# Fitting a minibinder to a basic surface on an acid protease

A protein surface rich in arginine and lysine poses a double problem. These side chains end in positive charges that can pair with carboxylates, but their long stems also offer nonpolar surface, and a binder has to accommodate both. The site considered here, on an acid protease from Bacteroidota, spreads such residues across strands, loops and a little helix.

Target sequence: MNTRKVRIKITLTHHLSCQARINGVKANLLIDTGASNSCIALSQKNYFGIREKGNPFEAAGAGEDKMKAILAHRCNLILGRHLIGQQSFVLLDMQYINATLVKEGGKTIDGILGNDFLRKQRVIIDYREKKMIF

Starting minibinder, 83 residues: EEEEEDEDDPEFKPVDGSDEEGRKIVNDFIDNTEPGTYFDEEYNYTYRLYREEDDGFIYYIIEITNEKGYVLLYRRGEPLPEQ

Nobody measured binding; every structure and effect described here was computed.

In the starting model, the binder's acidic N-terminal loop reached the target's R7, R21, K26 and R81. Its fourth strand made backbone hydrogen bonds with target N23 and G24, while binder F57 lay against target R51 and H73. Each variant was built from and compared with the best design so far, called the parent.

## F57Y+G77I

The binder was altered by F57Y+G77I, and its predicted grip on the target tightened. On the third strand, Y57 met target R51 and H73 just as phenylalanine had. On the fourth, G77 had offered R51 a backbone hydrogen bond, whereas I77 rested against it. Isoleucine could plausibly cover the arginine's stem, but this variant could not separate the two swaps. Both were carried forward.

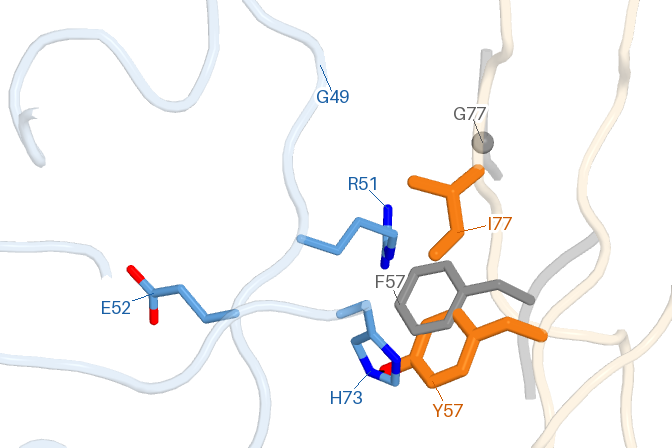
F57Y+G77I near target R51 and H73, with old side chains in gray, new ones in orange and target residues in blue. Dashes in these pictures mark polar contacts in a single prediction; a bond that most other predictions lack is treated as absent in the text.

## L73V

For L73V, the computed result was a gain in binding over the parent. Like leucine, this fourth-strand valine made a backbone hydrogen bond with target G24 and touched N76 and L83. Elsewhere, binder E7 gained a salt bridge to target R81, and binder S18 a backbone hydrogen bond to Y47. The unchanged local contacts did not explain the gain, though valine's preference for strands may have helped. V73 joined the parent.

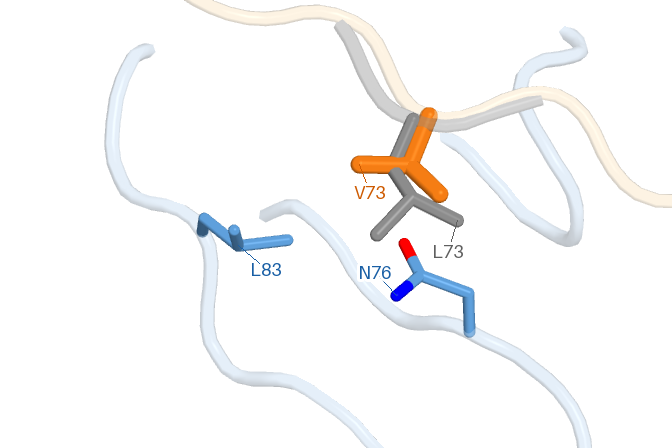
L73V beside target N76 and L83.

## Y57F+R75Q

Introducing Y57F+R75Q brought a large improvement in predicted binding. Restoring phenylalanine left the contacts at position 57 unchanged. Binder R75, on the fourth strand, had touched target N23 and N76 and hydrogen-bonded to the backbone of R74, but it also placed a positive charge near that arginine. Q75 instead held N23 through both a backbone-to-backbone bond and a further hydrogen bond. Relief of repulsion and a better polar fit were plausible reasons, although two swaps had been made. This variant became the parent.

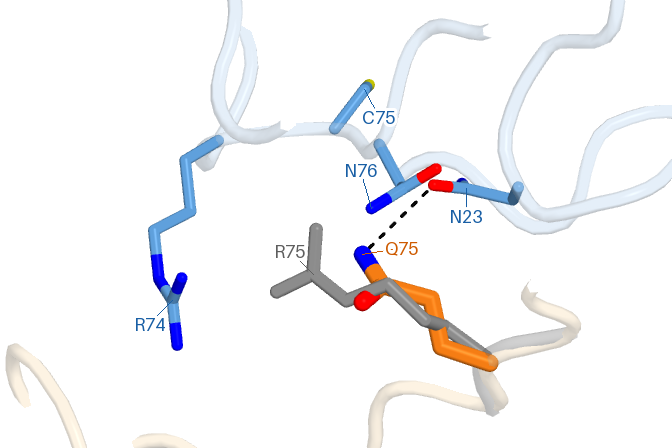
R75Q with target N23, R74 and N76.

## D8Y

With D8Y, the binder's modelled hold loosened sharply. In the N-terminal loop, D8 had hydrogen-bonded to the backbone of target R7 and nestled against R7 and G80. Tyrosine only grazed Q19, G80 and R81, and neighboring binder E7 lost its salt bridge to R81. A small carboxylate can accept a hydrogen bond close to a backbone, a job the bulky ring apparently could not take over. The parent was kept.

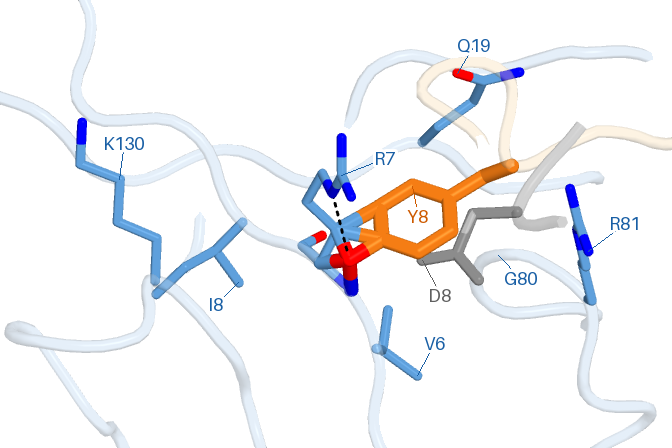
D8Y near target R7, Q19, G80 and R81.

## F57Y+E63Y

Binding of the F57Y+E63Y variant was predicted to fall far below the parent's. Y57 preserved the contacts with target R51 and H73. On the same strand, E63 had had no steady partner, while Y63 reached target L83. However, the binder's loop lost both the E7 salt bridge to R81 and the D8 hydrogen bond to R7. The new contact may have come at the loop's expense, and neither swap was kept.

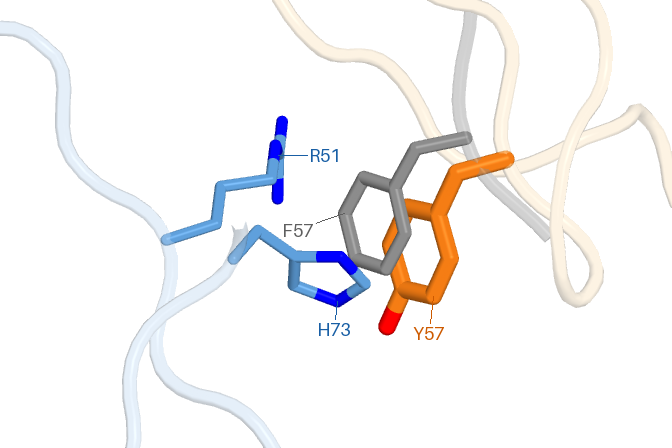
F57Y against target R51 and H73.

## D9N+S18D

Introducing D9N+S18D produced a steep decline in computed binding. Both loop positions faced target K26. N9 replaced the aspartate's salt bridge with hydrogen bonds to K26 and R21, while D18 gained a salt bridge to K26 but gave up the serine's hydrogen bond to its backbone. Binder Q75 also lost its backbone bond with target N23. Moving the charge was evidently no even trade, though either swap could have been responsible. The pair was dropped.

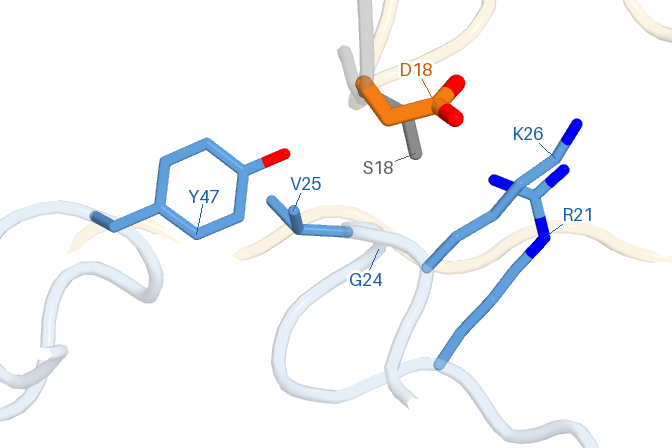
S18D near target V25, K26 and Y47.

## D8Y+G17A

The swaps D8Y+G17A greatly weakened the predicted grip. The binder shifted on the target, with Y8 lying against Q19 and K26 instead of R7 and G80. In the loop, A17 brushed target N23, V25 and Y47, where glycine had only skimmed V25. Binder E7 took over the hydrogen bond to R7, but the salt bridges from E7 to R81 and D9 to K26 disappeared. D8Y had been costly enough alone to account for this, and the parent stood.

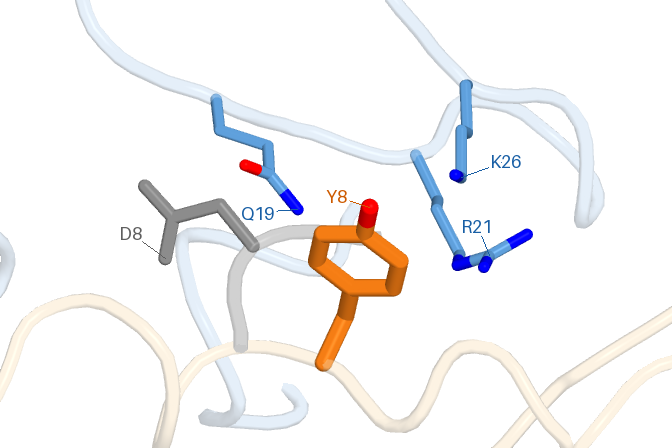
D8Y near target Q19, R21 and K26, with the old binder superimposed on the new pose.

## F57Y

For F57Y alone, predicted binding was about level with the parent's. Either ring lay against target R51 and H73, and the hydroxyl added no contact. This pointed to R75Q as the source of the gain in Y57F+R75Q. It also suggested that G77I had driven the first improvement, though in a different background. F57 stayed.

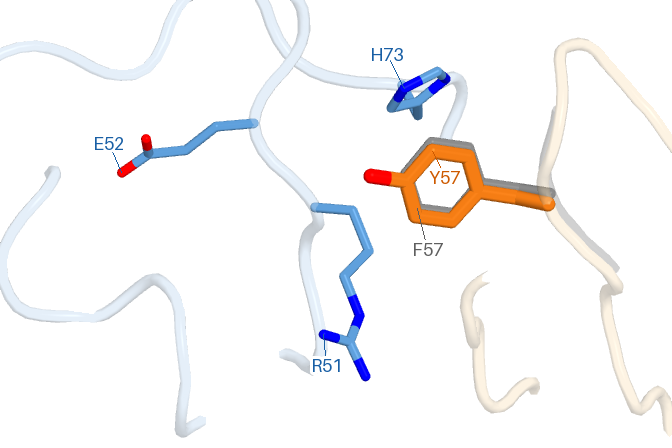
F57Y beside target R51, E52 and H73.

## D6E+E63Y

Introducing D6E+E63Y gave a large drop in modelled binding. Neither original residue had a steady target contact. E6, in the loop, now made a backbone hydrogen bond to target R7, and Y63 again touched L83. Yet binder D8 lost its hold on R7, and E7 no longer lay against R81. The losses resembled those of the earlier variant containing E63Y, and both swaps were discarded.

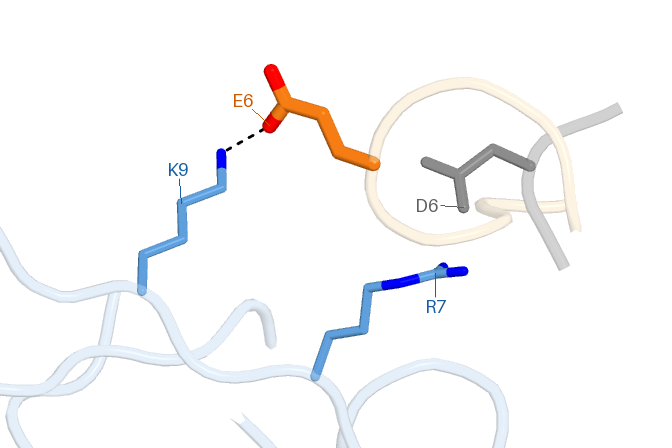
D6E near target R7 and K9, with the old binder superimposed on the new pose.

## E63Y

Altering the binder by E63Y alone loosened its computed grip considerably. Y63 again reached target L83, while binder D8 lost its hydrogen bond to R7, E7 its close contact with R81, and R23 its contact with the Y47 ring or its surroundings. This swap was therefore sufficient to explain both paired losses. The ring may have disturbed the binder's seating, or the glutamate may have contributed longer-range attraction to the basic surface. E63 was retained.

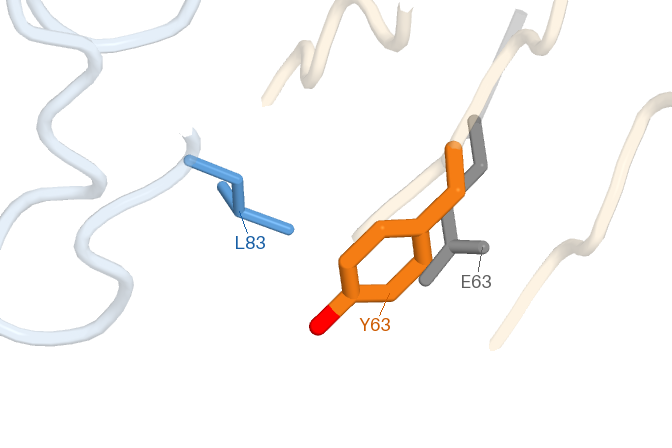
E63Y beside target L83.

## Q75Y

For Q75Y, the prediction was a heavy loss of binding relative to the parent. Glutamine had hydrogen-bonded to target N23, but with tyrosine the complex could not be modelled reliably, so no new contacts could be read. Together with the arginine result, this suggested that the position suited a neutral, polar side chain of modest size. Q75 remained.

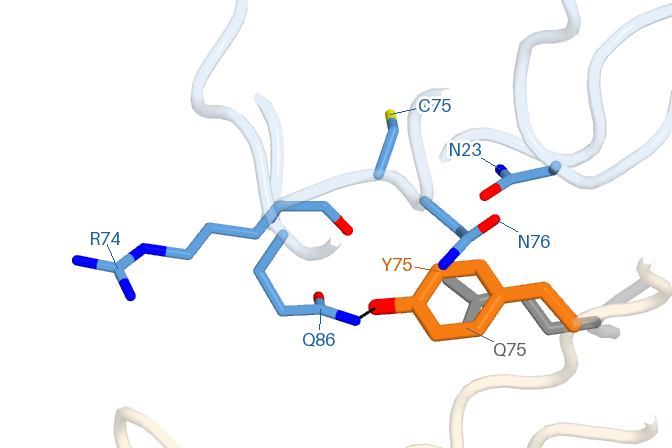
Q75Y near target N23, R74, N76 and Q86.

## V71Y

Introducing V71Y led to a marked decline in predicted binding. This fourth-strand valine had lightly touched target I78 and L83. Tyrosine pressed more fully against L83, but binder E7 and P10 lost contact with R81, and D8 lost its close fit against R7. As at position 63, adding a ring beside L83 seemed to unsettle the N-terminal loop. The swap was not kept.

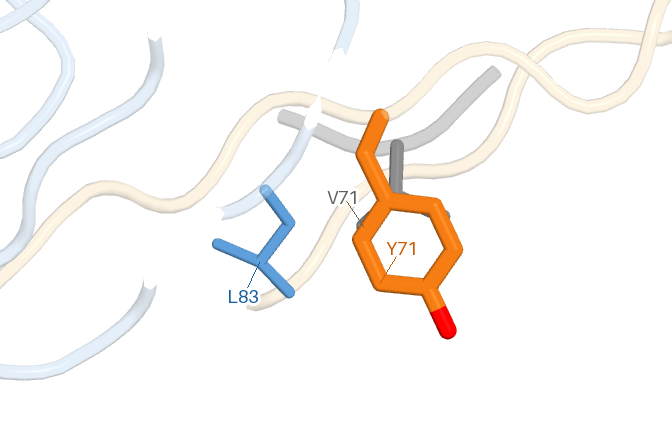
V71Y beside target L83.

## E4D+D8Y

With E4D+D8Y, the modelled hold became much looser. D4 formed a salt bridge to target K131, where E4 had had no steady partner in the parent. Y8 again gave up the bond to R7 and merely skimmed G80 and R81, while binder D9 switched its salt bridge from K26 to R21. The extra ion pair near the terminus did not rescue the D8Y design, and the parent was unchanged.

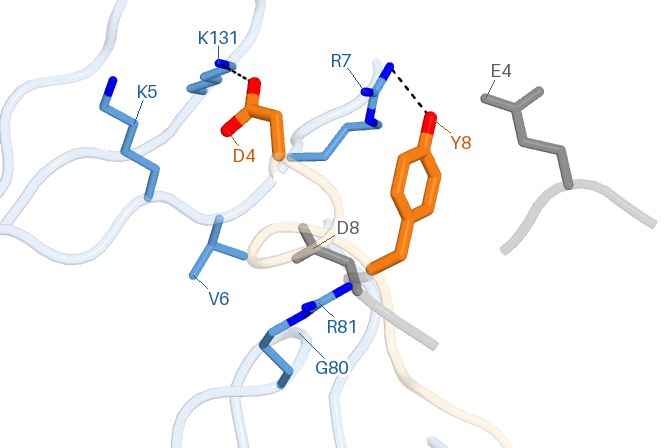
E4D+D8Y near target R7, G80, R81 and K131.

## R23V+L72F

The R23V+L72F variant was computed to bind far less well than the parent. Binder R23, in the helix, had lain against target Y47 and hydrogen-bonded to its backbone, while fourth-strand L72 had rested on target R21. Valine cannot make that side-chain bond, and phenylalanine needs more room than leucine. No dependable bound arrangement emerged, however, so neither explanation could be checked. Both swaps were dropped.

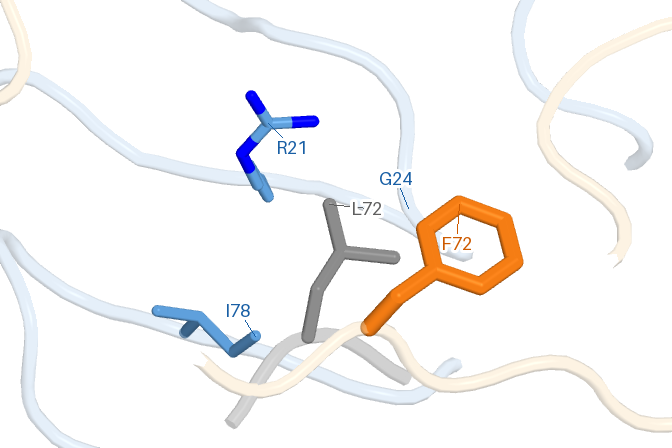
L72F near target R21, G24 and I78.

## G17A

Introducing G17A alone made no appreciable shift in predicted binding. Alanine, like glycine, only brushed target V25, although binder Y74 lost its contact with G24. The loop apparently tolerated a methyl group without profiting from it, supporting D8Y as the cause of the loss in D8Y+G17A. G17 stayed.

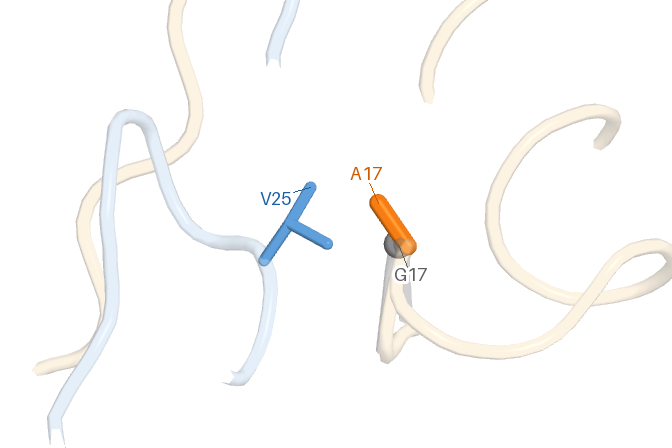
G17A beside target V25.

## D9S+L72Q

Altering the binder by D9S+L72Q substantially weakened its predicted grip. S9 made only slight contact with target K26, losing the aspartate's salt bridge. Q72 still lay against target R21 and added a hydrogen bond. Binder D8 gained a salt bridge to R7 but lost its bond to that residue's backbone. Both variants that neutralized D9 fared poorly, hinting that its charge mattered, but each carried a second swap. This pair was not adopted.

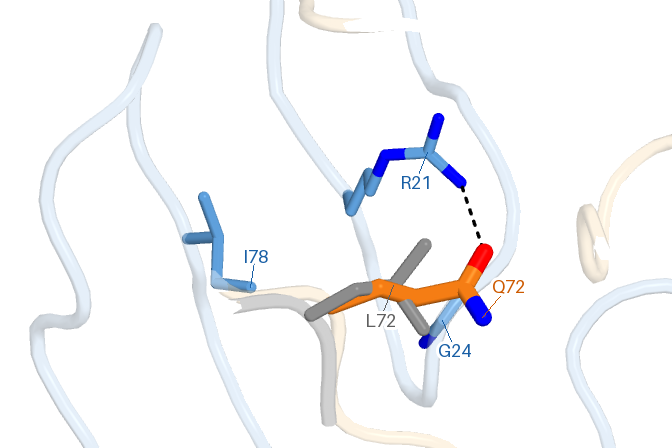
L72Q near target R21, G24 and I78.

## The final design

The best design came from the Y57F+R75Q variant and differed from the start by L73V+R75Q+G77I. It was predicted to bind far better than the starting design, with a confidently modelled interface.

Final sequence: EEEEEDEDDPEFKPVDGSDEEGRKIVNDFIDNTEPGTYFDEEYNYTYRLYREEDDGFIYYIIEITNEKGYVLVYQRIEPLPEQ

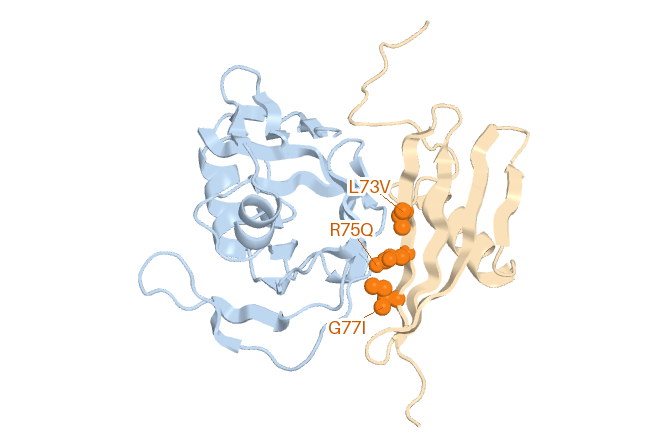
The final complex, with the target in pale blue, the binder in pale orange and side chains that differ from the start as orange spheres.

## What this target wants from a binder

The predictions favor a fourth strand that makes backbone hydrogen bonds with target N23 and G24. Along it, they favor compact valine at binder position 73, neutral glutamine at 75 and, less directly, isoleucine at 77 against target R51. Either phenylalanine or tyrosine serves at 57, against target R51 and H73.

They also favor an acidic loop, with binder D8 at the backbone of target R7, and E7, D9 and D16 paired with R81, K26 and R21. Binder E52, D54 and D55 supply further salt bridges to target R74 and K53, though these were never varied. Binder D9, S18, R23 and L72 were changed only in pairs, so the case for keeping each is tentative.

The models argue against a positive charge at binder position 75, beside target R74, and against tyrosine at 8, 63, 71 or 75. Added contact with target L83 repeatedly coincided with a poorer fit of the acidic loop, so a new contact should be weighed against those it displaces.